# Designing a nanobody against Arabidopsis CPL3

The target is RNA polymerase II C-terminal domain phosphatase-like 3 (CPL3) from Arabidopsis thaliana.

Target sequence: FASQKLSLVLDIDHTLLNSAKFNEVESRHEEILRKKEEQDREKPYRHLFRFLHMGMWTKLRPGIWNFLEKASKLYELHLYTMGNKLYATEMAKLLDPKGVLFNGRVISKGDDGDPLDGDERVPKSKDLEGVMGMESSVVIIDDSVRVWPQHKMNLIAVERYLYFPCSRRQFGLLGPSLLEL

Starting nanobody, numbered sequentially along the chain: EVQLVESGGGLVQPGGSLTLSCAASGFTFSDYSLAWYRQAPGKKRELVAGISSGGSTVYDDSVKGRFTISRDNAKNSVYLQMNSLRAEDTAVYYCARVESSSGSGSTDYWGQGTLVTVSS

All structures and binding outcomes here are model predictions, and experiments might show something different.

## Round 1

S100T adds a methyl group in CDR3 of the starting nanobody, which has no reliably modelled position on CPL3. Is this variant predicted to bind less or more avidly?

Prediction: Equally poorly. There is still no dependable interface to examine, and the starting design remains the parent sequence.

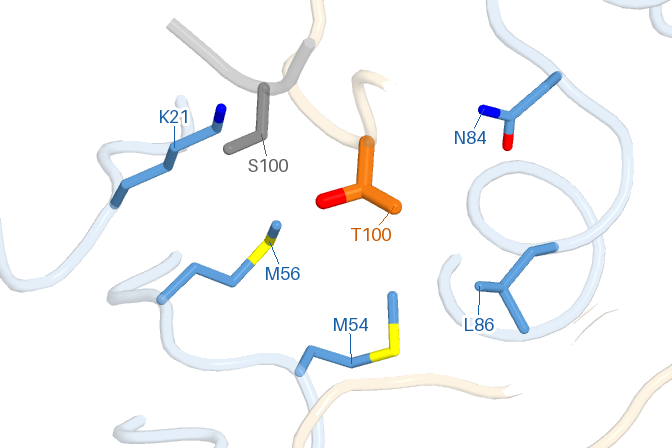
S100T near target K21, M54 and M56, with the old side chain gray, the new one orange and target residues blue. These views use one predicted model apiece and draw its polar contacts as dashes; some don't hold up in repeat predictions, and the text doesn't count them.

## Round 2

D31H/G50M/S102N alters all three CDRs, at residues with no established contacts. Is this variant worth synthesizing for tighter binding?

Prediction: Probably not; computed binding looks just as poor. The nanobody's placement stays uncertain, and the replacements are dropped.

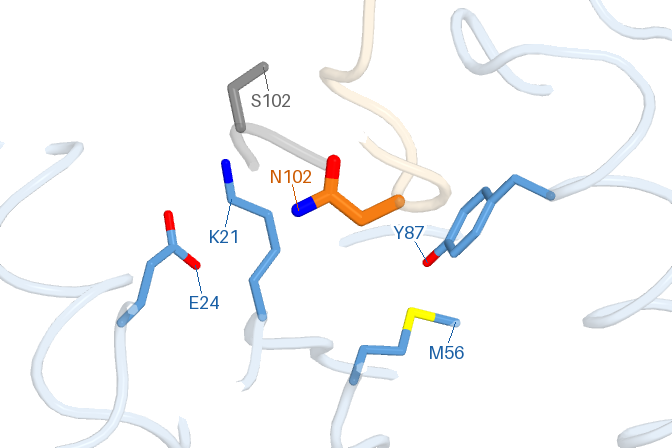
S102N near target K21, E24, M56 and Y87, with the old binder overlaid on the new pose.

## Round 3

S52Y replaces a CDR2 serine, also without known partners, with a large aromatic residue. Does it compromise binding?

Prediction: No, but modelled binding is as poor as before. This tyrosine alone cannot settle the nanobody on the target, and the parent sequence stands.

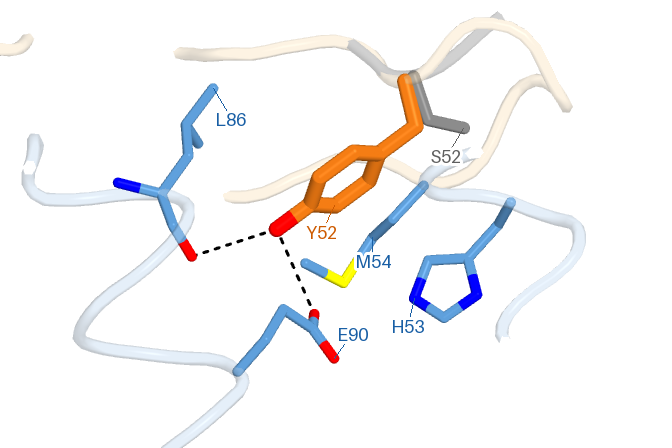
S52Y near target H53, M54, L86 and E90, with the old binder overlaid on the new pose.

## Round 4

S33W/S52Y/S106Y puts an aromatic residue in each CDR, replacing serines with no assignable contacts. Is it expected to increase affinity?

Prediction: Yes, a large increase is expected, and this becomes the parent sequence. Binder W33 lies against target M54, M56, L86 and Y87 and hydrogen-bonds to the M54 backbone. Binder Y52 meets target H53, M54, L86 and E90 and hydrogen-bonds to the L86 backbone, while binder Y106 rests on target V122.

The rings probably cover hydrophobic surface that serines cannot reach. S52Y was insufficient alone, and the gain cannot be assigned to any single replacement.

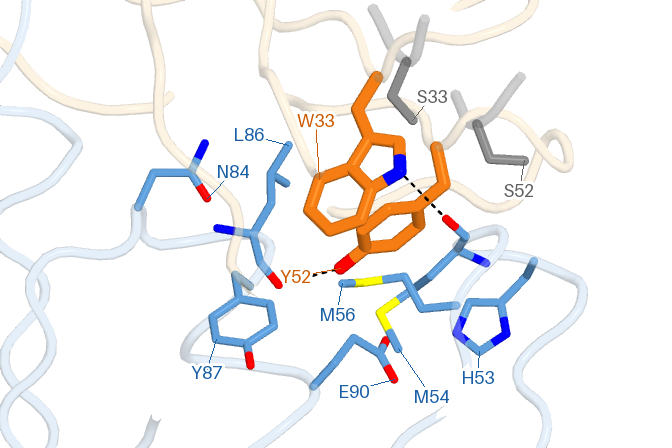
S52Y and S33W among target H53, M54, M56, L86, Y87 and E90.

## Round 5

S56D/S104E adds acidic side chains where binder S56 touches target H53 and binder S104 hydrogen-bonds to target D13. True or false: this would cost some binding.

Prediction: True, modelled binding is weaker, and the pair is discarded. Binder D56 still touches target H53. Binder E104 contacts target D13, M82 and Y87, bringing its negative charge close to target D11 and D13. Repulsion may contribute, as may the lost contact between binder L47 and target L86.

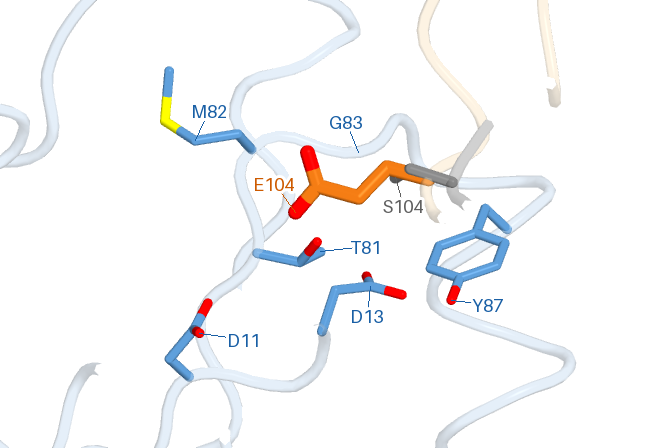
S104E beside target D11, D13, M82 and Y87.

## Round 6

S102Q lengthens a CDR3 residue whose backbone hydrogen-bonds to target E24. Does the variant bind less or more avidly than the parent sequence?

Prediction: About equally avidly in the model, so it is not kept. Binder Q102 retains the backbone bond, adds hydrogen bonds to target E24 and S167, and reaches target C166 and Q170. Losses elsewhere, including the salt bridge from binder D60 to target K85, may offset these gains.

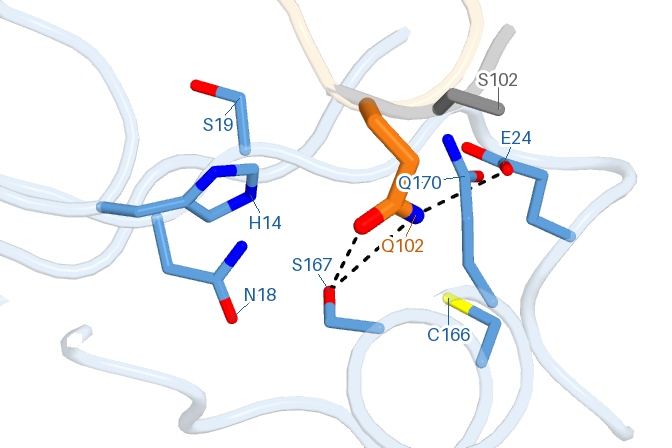
S102Q with target E24, C166, S167 and Q170.

## Round 7

S100T/S104E changes two CDR3 serines, the first touching target M56 and the second hydrogen-bonding to target D13. Is this variant worth making if the goal is tighter binding?

Prediction: Yes, likely worth it; predicted binding improves, and both replacements are carried forward. Binder T100 stays against target M56, where its extra methyl may fit better. New hydrogen bonds link binder D31 to target N23 and binder S53 to the target M54 backbone.

Binder E104 touches target Y87 but still sits near the like charge of target D13. Since it also appeared in the poorer round 5 variant, its own contribution is unclear.

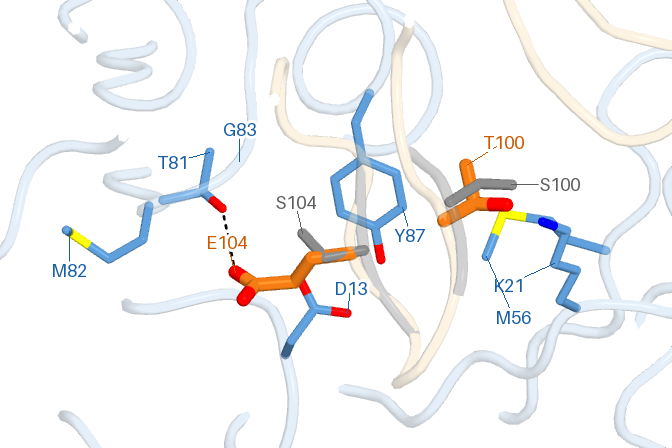
S104E and S100T near target D13, K21, M56 and Y87.

## Round 8

Y32E/G103T/D108Q alters CDR1 and CDR3. Binder Y32 only grazes target K21, while the backbones of binder G103 and D108 hydrogen-bond to target Y87 and R121, respectively. Is binding compromised?

Prediction: Yes, predicted binding is severely compromised, and the parent sequence stays. The nanobody can no longer be placed reliably. One possibility is that CDR3 needs glycine's small size or flexibility at position 103, but either other replacement could be responsible.

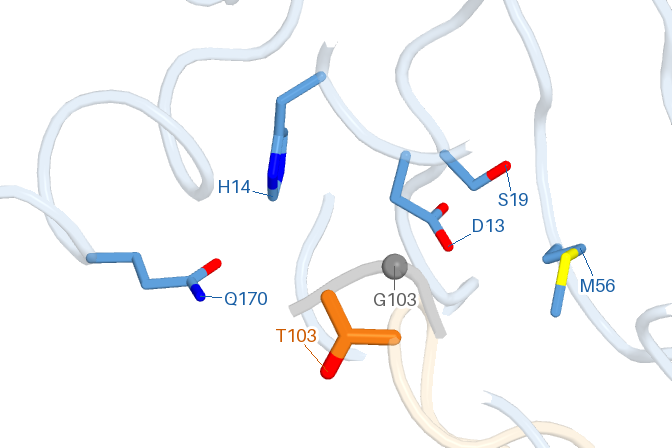
G103T with target D13, H14, S19, M56 and Q170.

## Round 9

V58W/S102Y/Y109V enlarges two side chains and shrinks another. Binder V58 in CDR2 touches target L86, binder S102 now hydrogen-bonds to target Q170, and binder Y109 has no lasting partner. Should affinity rise?

Prediction: Yes, an increase is expected, and all three join the parent sequence. Binder W58 spreads across target K85, L86 and T89. Binder Y102 leans on target Q170 while its backbone bonds to target E24, and binder V109 remains unengaged. Broader aromatic coverage is a plausible reason, though the individual effects are not separated.

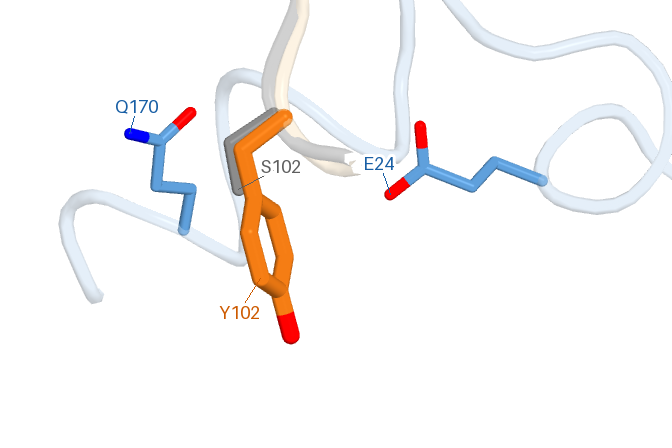
S102Y beside target E24 and Q170.

## Round 10

S56D/V98T changes binder S56, which touches target H53, and binder V98 in CDR3, which brushes target N84 and L86. True or false: some binding would be lost.

Prediction: False; computed binding is about the same, and the parent sequence is unchanged. Binder D56 keeps its contact and binder T98 gains a hydrogen bond to target N84. Binder Y52, W58 and Y106 each lose some packing, however, which may cancel any benefit.

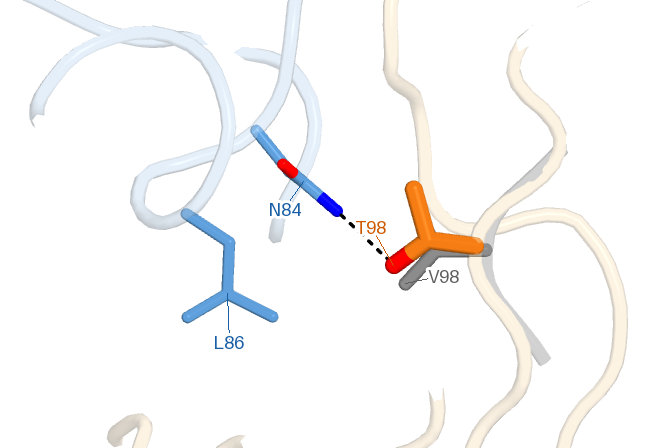
V98T beside target N84 and L86.

## Round 11

G54L adds a side chain to a CDR2 glycine that shares a backbone-to-backbone hydrogen bond with target H53. Would the variant bind less or more avidly?

Prediction: Less avidly, as modelled, so the glycine stays. Binder L54 keeps the bond and adds packing against target L52 and H53. Yet binder D31 loses its bond to target N23, and binder Y106 leaves target V122. The added bulk may nudge the nanobody, trading a local gain for distant losses.

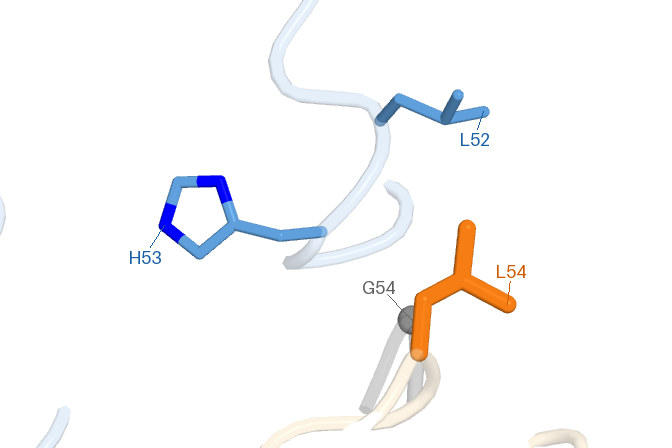
G54L against target L52 and H53.

## Round 12

W58Y/S101P/G103S spans CDR2 and CDR3. Binder W58 covers target K85, L86 and T89, binder S101 skims target K21 and E24, and the binder G103 backbone bonds to target Y87. Does this variant merit synthesis as a tighter binder?

Prediction: No, it is predicted to bind far worse and is set aside. Binder Y58 no longer reaches target T89. Binder P101 presses against target S19, A20, K21, M56 and Y87, and binder S103 bonds to target D13 and G83. Meanwhile, binder E99 loses its salt bridge to target K21, and binder T100 leaves target M56. Adding proline and removing glycine may force a less suitable loop shape.

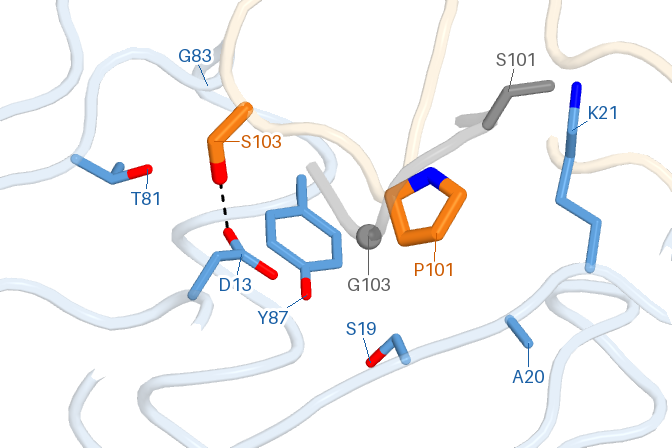
S101P and G103S near target D13, S19, K21, G83 and Y87, with the old binder overlaid on the new pose.

## Round 13

W33M/Y102Q/Y106V exchanges three aromatic residues. Binder W33 sits among target M54, M56, L86 and Y87, binder Y102 meets target E24 and Q170, and binder Y106 touches target V122. Does this compromise binding?

Prediction: Yes, computed binding weakens, and the aromatics are retained. Binder M33 touches only target M54, without the hydrogen bond. Binder Q102 makes marginal contact with target H14 and Q170, and binder V106 has no stable partner. Methionine's hydrophobicity probably cannot substitute for tryptophan's broad ring and NH donor, although all three replacements may contribute.

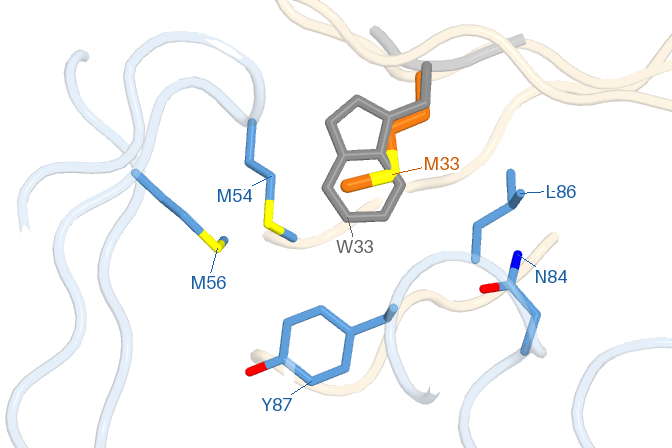
W33M among target M54, M56, L86 and Y87.

## Round 14

W58Y/S101P/G103E revisits the binder tryptophan over target K85, L86 and T89, the serine near target K21 and E24, and the glycine bonded to target Y87. Is higher affinity expected?

Prediction: No; a large decrease is expected, and the variant is dropped. The nanobody shifts, with binder Y58 touching only target L86 and binder P101 meeting target D13 and Y87. Binder E103 hydrogen-bonds to target T81 and the D13 backbone, but lies close to the acidic target residues D11, D13, D142 and D143.

Repulsion may add to the damage. However, the version with neutral serine also fared far worse, which points to the shared replacements or the loss of glycine.

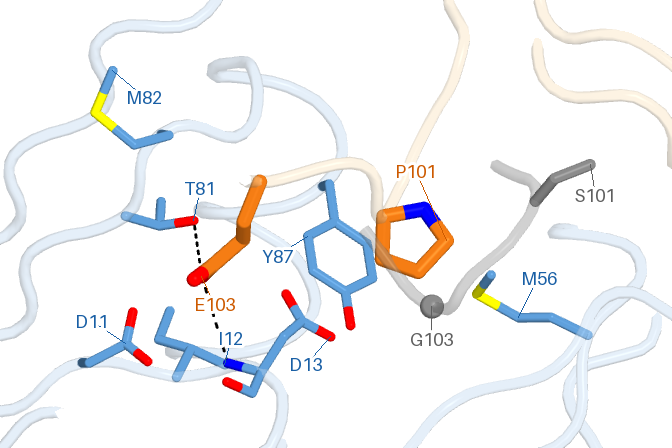
G103E and S101P near target D11, D13, T81 and Y87, with the old binder overlaid on the new pose.

## What the predictions favor

The best design is the round 9 variant, carrying S33W/S52Y/V58W/S100T/S102Y/S104E/S106Y/Y109V. It has a confidently modelled interface and is predicted to bind far better than the start.

Final sequence: EVQLVESGGGLVQPGGSLTLSCAASGFTFSDYWLAWYRQAPGKKRELVAGIYSGGSTWYDDSVKGRFTISRDNAKNSVYLQMNSLRAEDTAVYYCARVETSYGEGYTDVWGQGTLVTVSS

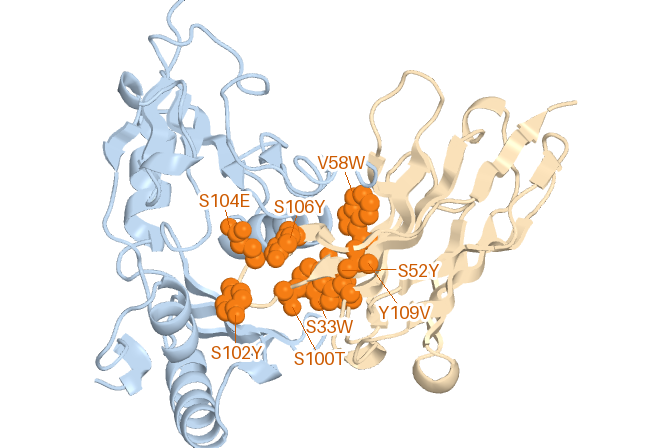
The final complex, with the target pale blue, the binder pale orange and side chains that differ from the start as orange spheres.

The predictions favor large aromatics at binder positions 33, 52 and 58, covering the target surface around M54 and L86, with W33 and Y52 also hydrogen-bonding to its backbone. Tyrosines at binder positions 102 and 106 extend the interface to target Q170 and V122. These residues arrived in groups, so their separate value is uncertain.

Polar contacts support this core. Binder E99 and R45 form salt bridges with target K21 and D114, respectively, and binder G105 and T107 hydrogen-bond to target N84.

The predictions favor keeping glycine at binder position 54 and, less directly, at 103. They argue against removing the aromatics together, or combining proline at 101 with a larger residue at 103. Negative charge near the target's aspartate cluster calls for caution, although binder E104 is accommodated. A new local contact appears most useful when the rest of the interface stays in place.